Nanobody variants against a bacterial protein-tyrosine-phosphatase

Target sequence: MCRSPFAAGLLRPWLSGRGVRVDSAGFLGPGRRSPPEAVAAAARYDIDLSAHRSELLTAHGARAADLIVVMDAAQRRQVCDRFGRSERDVLVLGDVDPEPGEGRTIRDPVSQPLAVFEEAYARIERCARELERAIG

Starting nanobody (VHH) sequence: EVQLVESGGGLVQTGGSLRLSCTASGSLSRFSDAGWYRQVPGTQYELVAGIISSGYTDYEDSVKGRFTISRDNAKNTLYLQMNSLKPEDTGMYYCAGLDRYTGRPSWGQGTQVTVSS

Here is the predicted structure of the unmutated complex.
Amino acid sequence: MCRSPFAAGLLRPWLSGRGVRVDSAGFLGPGRRSPPEAVAAAARYDIDLSAHRSELLTAHGARAADLIVVMDAAQRRQVCDRFGRSERDVLVLGDVDPEPGEGRTIRDPVSQPLAVFEEAYARIERCARELERAIG
Amino acid sequence: EVQLVESGGGLVQTGGSLRLSCTASGSLSRFSDAGWYRQVPGTQYELVAGIISSGYTDYEDSVKGRFTISRDNAKNTLYLQMNSLKPEDTGMYYCAGLDRYTGRPSWGQGTQVTVSS
């Protein structure tokens, strides 16, 4: 509801011209709205999360994807364990960050002040640009 | 793995009220996202109400104004106050949470709510 919808919003227009489809999903049941801080932070990037409703990652969706992008190592383990994906098919987005010293985890800003969302989203945008460049 | 146990379901007349409780075997604060879901026979699960650790709440449109989700971290309990119940609220109600450290969802066994006309 917070990190992956924003990342998908950035990547979708960047990659659609290359025939790459970008979707987002989560591990807990569908229908959740993004919190107000996420909507406000995303709006600075012209991404409208106010209409976003979460989708549940299904076994079918997880197996059909060519690449699964996650925000931390725990999510990677969950994808590999629950859906049988190879670790090479699951990317931790923070690993592509060009800025040193940040570690691999993109901090989950949920329940934090707007400034924490803005920090997380700036990092996601930076990493998404590297991923878009690499897919080229 | 944190276990979730629902209670408080039952039979109630239209217009009545029920309060559902969901007690966590560990710390409820471990969940980044928690909520109540329901399943009417022959349908998929649907969100009823959700709450995140900051206290932000989210409701399915048909229950807004009638249902209230809340959390008591001291008691490790998530609540759903259901007022002005209607027959269409009949279903099995489940408590669920997403563990912020493992990324794994936990689901309770469900509690039946039946609203008679």

The site centered on the target loop from F27 to P35, which included R32 and R33. Around it lay target M1, D72, V110 and S111 in loops, and R3, P36, A74, Q75, Q78 and R82 in helices. Numbering is sequential along each chain and follows no antibody scheme. All structures and binding changes described here were predicted by computation, and none was checked by measurement. Each substitution was made in the nanobody, and each variant was built on and compared with the running best, initially the starting design.

The first variant was S54Q/R104I. In CDR2, S54 had rested against target S111, with a backbone hydrogen bond to it, while R104 in CDR3 lay against target Q78. The calculation disfavored the pair. No reliable pose emerged, so any effect of the longer glutamine could not be separated from that of the isoleucine.

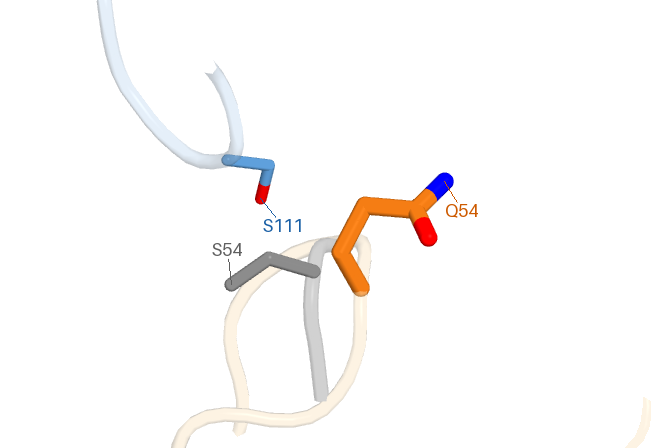
S54Q beside target S111, with the old side chain gray, the new one orange and target residues blue. Here and below, any dashes link polar atoms that lie close in one sampled model; the text counts only contacts that most of the models share.

Y56Q/L98W replaced a CDR2 tyrosine that lay against target P35 and P36 and a CDR3 leucine that contacted target L28. It came out behind in the prediction, and its placement was uncertain. Aromatic rings pack well on prolines, so glutamine may have been a poor substitute, or tryptophan may have been too bulky beside L28.

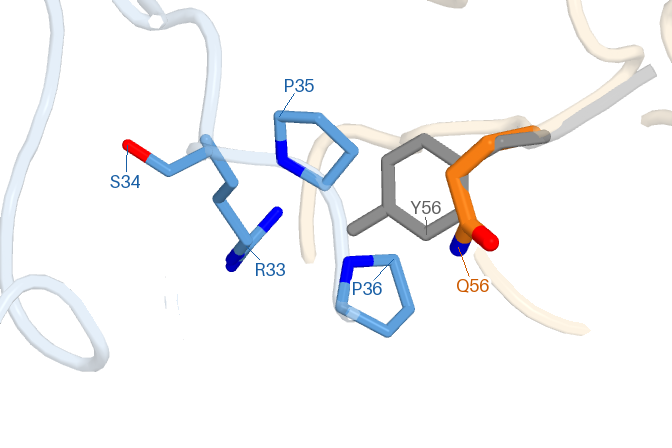
Y56Q, overlaid on the earlier design's pose, with target R33, S34, P35 and P36.

In D33N/R104K, the CDR1 aspartate had formed a salt bridge with target R32 and touched target M1 and L28, and R104 had contacted target Q78. The result was a predicted loss, without a dependable pose. Neutral asparagine cannot form a salt bridge, a plausible cost, though the lysine could also have contributed.

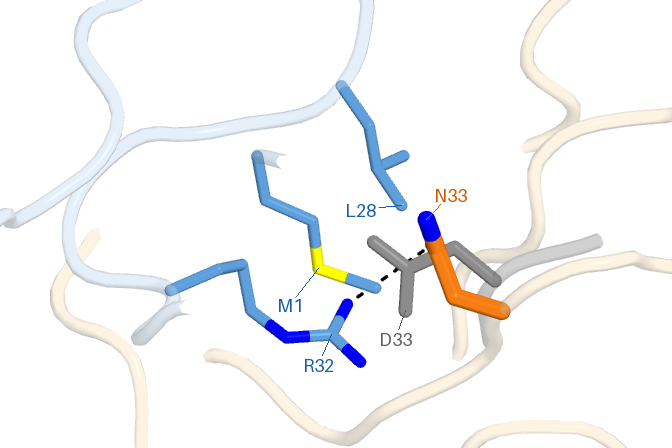
D33N with target M1, L28 and R32.

D33E/G103Y changed the same aspartate along with a CDR3 glycine that only grazed target F27 and Q78. The calculation strongly favored it, and it became the running best. E33 kept the aspartate's contacts and also packed against target R32. Y103 lay against target F27, D72, A74 and Q75 and hydrogen-bonded to target R3 and D72. Elsewhere, nanobody A34 gained a backbone hydrogen bond to target R32, Y37 bonded to the backbone of target G29, and L47 reached target G31. The tyrosine probably filled vacant space while its hydroxyl found polar partners, although neither substitution was tested alone.

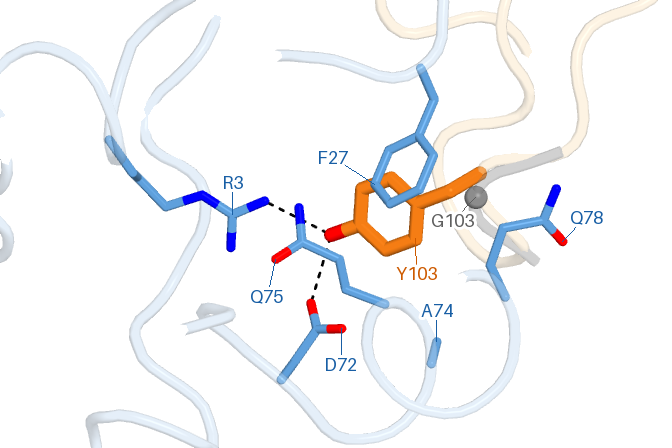
G103Y with target R3, F27, D72, A74, Q75 and Q78.

Y56R/Y59V/P105A altered the ring on target P35 and P36, a CDR2 tyrosine with a backbone hydrogen bond to target R33, and a CDR3 proline that brushed target F27, L28, Q78 and R82. This variant was disfavored by the calculation. R56 formed a salt bridge with target E37 and still touched P36, but left P35. V59 made no lasting contact, A105 brushed only F27 and L28, and nanobody D58 lost its bond to the target R33 backbone. The new charge pair apparently did not repay these losses.

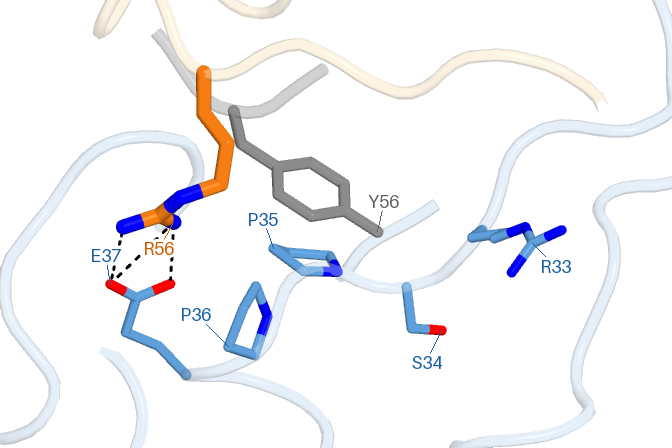
Y56R with target R33, S34, P35, P36 and E37.

Next came G50D/Y59R/Y101P. G50 in CDR2 had skimmed target R32, Y59 had bonded to target R33, and Y101 in CDR3 had skimmed target A74. The prediction put it behind the running best. D50 made a salt bridge with R32, nanobody Y37 gained hydrogen bonds to target P30 and R32, and nanobody P105 settled against target R82. However, R59 hardly reached R33 and P101 remained marginal, while nanobody I51, D58 and W107 lost interactions with target R32, R33 and L28, respectively. Both variants that replaced Y59 lost the D58 bond, suggesting that the tyrosine helped position this stretch.

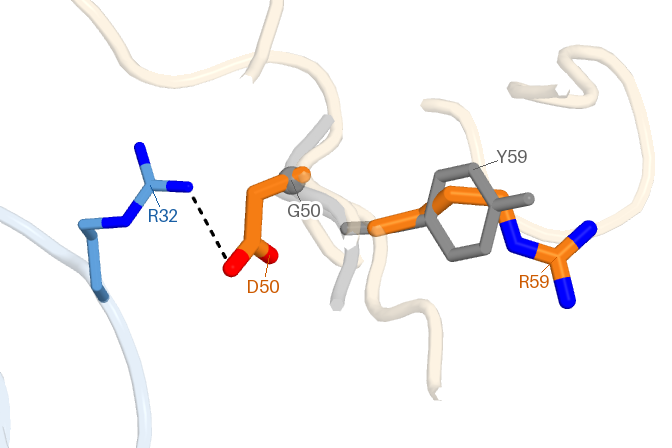
G50D and Y59R, shown with target R32.

A96I/L98W/R104T was confined to CDR3, where A96 had lightly touched target L28, L98 had packed against target F27 and L28, and R104 now only grazed target Q78. A large predicted loss followed, with no trustworthy pose. Enlarging both residues near L28 may have crowded it.

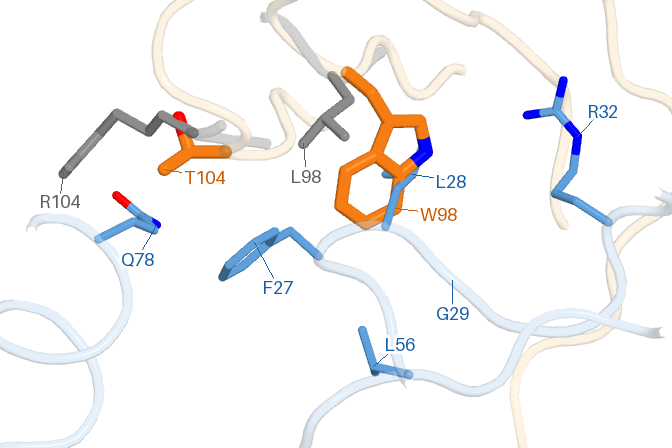
L98W and R104T, overlaid on the earlier design's pose, with target residues including F27, L28 and Q78.

S54P/Y56R/A96L replaced the serine bonded to target S111, the tyrosine on target P35 and P36, and the alanine near target L28. It came out far behind in the prediction and could not be placed with confidence. Proline lacks a backbone NH and restricts loop shape, which may have disturbed the S111 contact, but losing the ring at 56 or adding bulk at 96 could also have mattered.

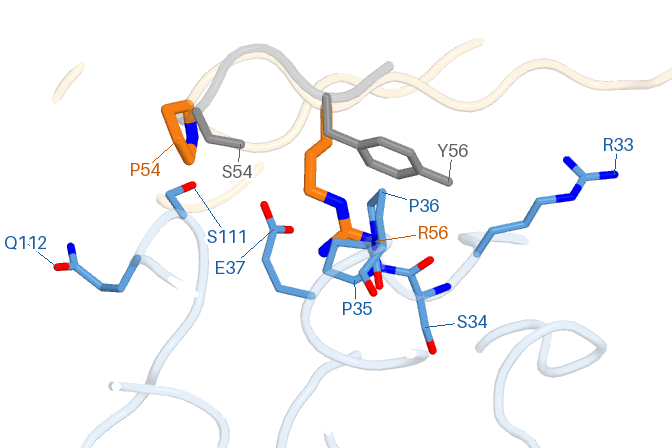
Y56R and S54P, overlaid on the earlier design's pose, with target residues including P35, P36, E37 and S111.

A34M/Y103G/R104I changed the CDR1 alanine whose backbone bonded to target R32, the tyrosine anchored on target R3 and D72, and the arginine at the edge of target Q78. The calculation strongly disfavored it. M34 kept the backbone bond and I104 stayed peripheral, whereas G103 merely brushed target F27 and Q78. Losing the tyrosine's packing and hydrogen bonds was the likeliest cause.

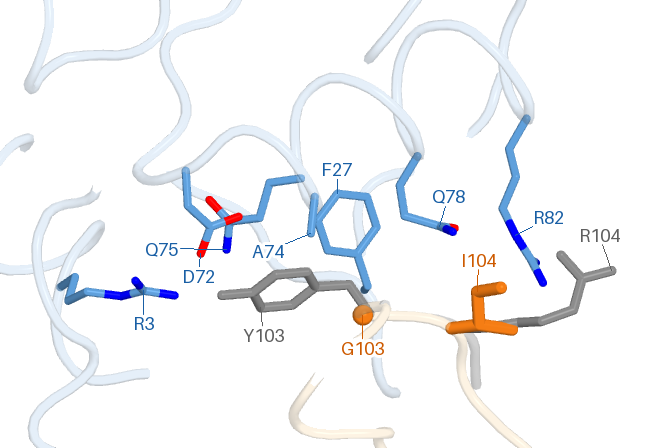
Y103G and R104I with target R3, F27, D72, A74, Q75, Q78 and R82.

In S29F/I52L/Y56F, S29 in CDR1 had made no lasting target contact, I52 in CDR2 had touched target M1 and V110, and Y56 had covered target P35 and P36. This was a predicted gain, and all three substitutions were carried forward. L52 added target P35 to its contacts and F56 added target S34. F29 stayed off the target, and nanobody E33 stopped packing against target R32 but kept the salt bridge. A better nonpolar fit around the prolines may explain the gain, though no single substitution could be credited.

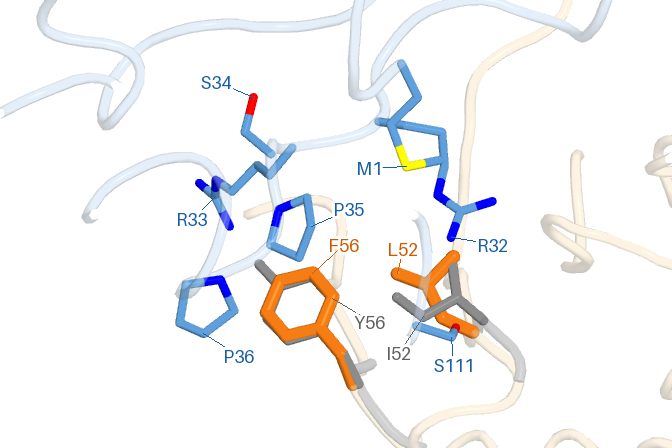
I52L and Y56F with target residues including M1, S34, P35 and P36.

S32G/S54A/T102S trimmed three side chains. S32 in CDR1 had grazed target V110, S54 had bonded through its backbone to target S111, and T102 in CDR3 had grazed target A74 and Q78. The variant fell behind in the prediction. G32 drew away from the target, but A54 and S102 kept the earlier contacts, leaving the loss largely unexplained.

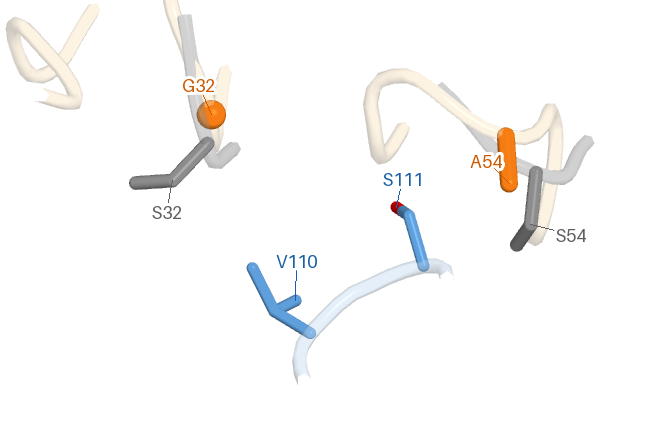
S54A and S32G with target V110 and S111.

F31L changed a single CDR1 residue that had no persistent contact with the target. It was favored by the calculation and became the running best. L31 made no such contact either, so the interface offered no explanation, and an effect on CDR1 shape was only a possibility.

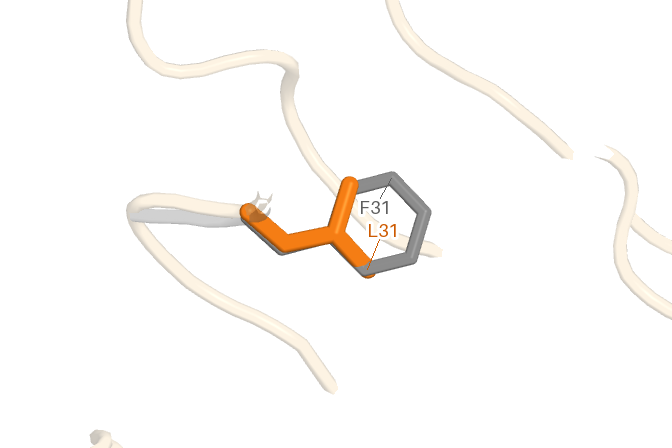
F31L, with no target residue near enough to be drawn.

S32G/Y103D/R104L replaced the serine near target V110, the arginine near target Q78, and the tyrosine bonded to target R3 and D72, which by now also packed on Q78 and made a backbone bond to it. The predicted loss was large. D103 still touched target F27 and Q75 but lost the hydrogen bonds and placed a negative charge beside D72. L104 packed against Q78, nanobody T102 gained a backbone bond to it, and G32 brushed target V110 and S111. These additions apparently could not offset the missing ring and the likely repulsion.

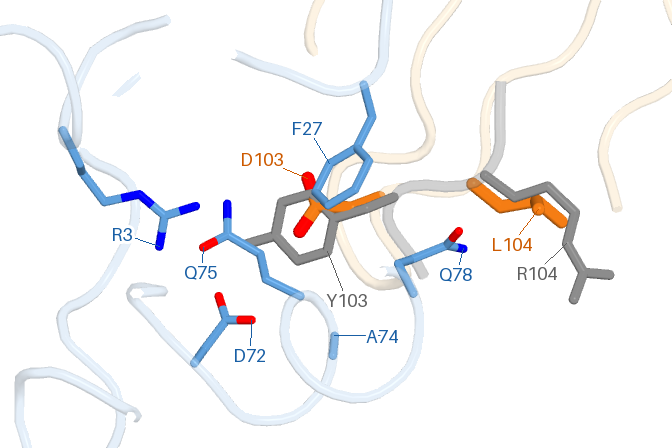
Y103D and R104L with target R3, F27, D72, A74, Q75 and Q78.

A34E/L52S changed the alanine bonded to target R32 and the leucine lying against target M1, P35 and V110. The prediction placed it far behind. S52 only grazed target S111. E34 kept the backbone bond but formed no salt bridge. Nanobody E33 lost its own salt bridge and its contacts with target M1 and L28, instead packing on R32 with a backbone bond, and nanobody A96 moved against L28. The uncovered nonpolar patch and the displaced E33 were both plausible causes.

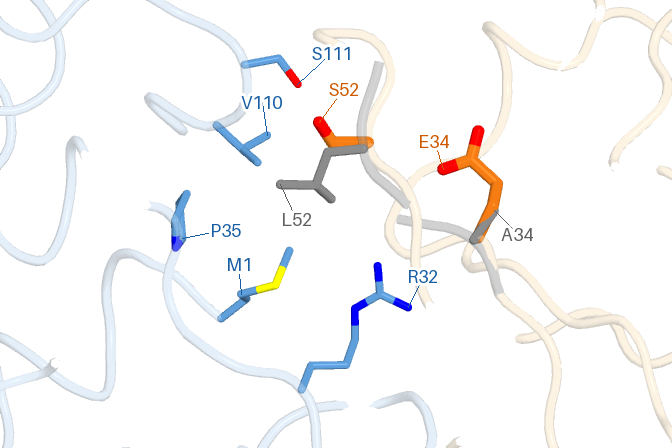
L52S and A34E with target M1, R32, P35, V110 and S111.

L52R/P105Y replaced that same leucine and the proline that brushed target F27, L28, Q78 and R82. It was heavily disfavored by the calculation and yielded no reliable pose. Arginine would put a positive charge on a nonpolar patch near target R32, and tyrosine could have reshaped CDR3.

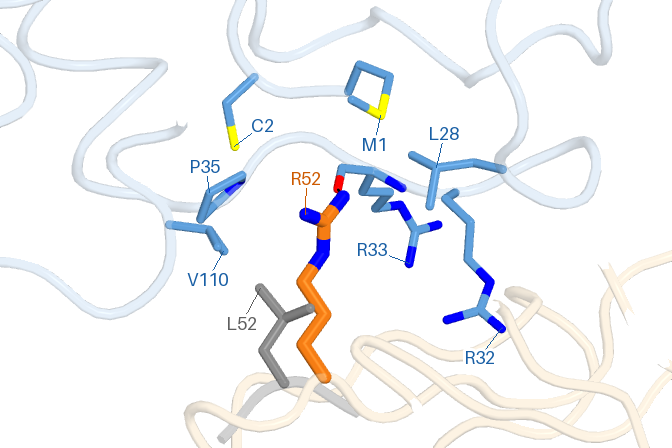
L52R with target residues including M1, R32, P35 and V110.

S53G removed a CDR2 side chain where both it and the backbone had hydrogen-bonded to target S111. Predicted binding was essentially unchanged, and the running best was retained. G53 kept the backbone bond, suggesting that the hydroxyl added little.

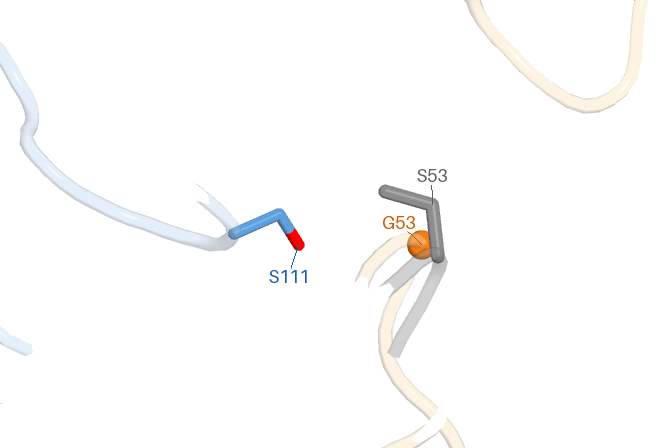
S53G beside target S111.

The best design overall carried S29F/F31L/D33E/I52L/Y56F/G103Y. It came out far ahead of the starting design in the prediction, with a confidently modelled interface.

Final sequence: EVQLVESGGGLVQTGGSLRLSCTASGSLFRLSEAGWYRQVPGTQYELVAGILSSGFTDYEDSVKGRFTISRDNAKNTLYLQMNSLKPEDTGMYYCAGLDRYTYRPSWGQGTQVTVSS

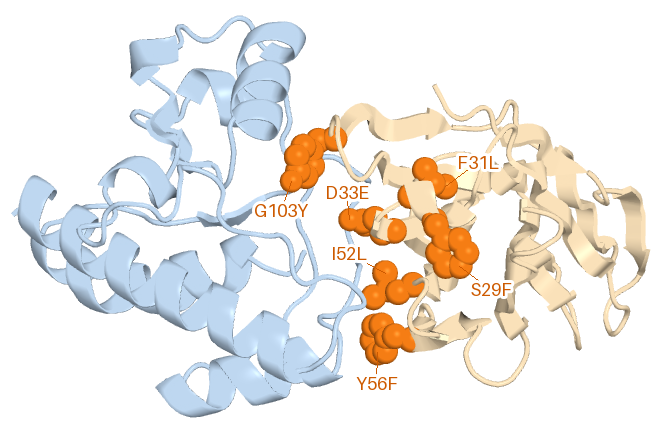
The final complex, with the target pale blue, the nanobody pale orange and side chains that differ from the start as orange spheres.

For this target, the predictions favored tyrosine at nanobody position 103, packed against target F27, A74 and Q75 and hydrogen-bonded to R3 and D72. They also favored glutamate at 33 paired with target R32, leucine at 52 on target M1, P35 and V110, and an aromatic ring at 56 over the target prolines. Nanobody L98 and W107 covered target L28, Y37 and L47 met target G29 to R32, D58 and D61 held target R33, and the backbone at 53 and 54 bonded to target S111. Leucine was preferred to phenylalanine at 31 despite making no steady contact.

The predictions argued against glycine or aspartate at 103, polar or charged residues at 52 and 56, asparagine at 33, extra bulk at 96 and 98, and replacing S54 or Y59. New salt bridges from 50 or 56 brought no net predicted gain when existing contacts were lost. Because these warnings came from combined substitutions, each is tentative for any single position.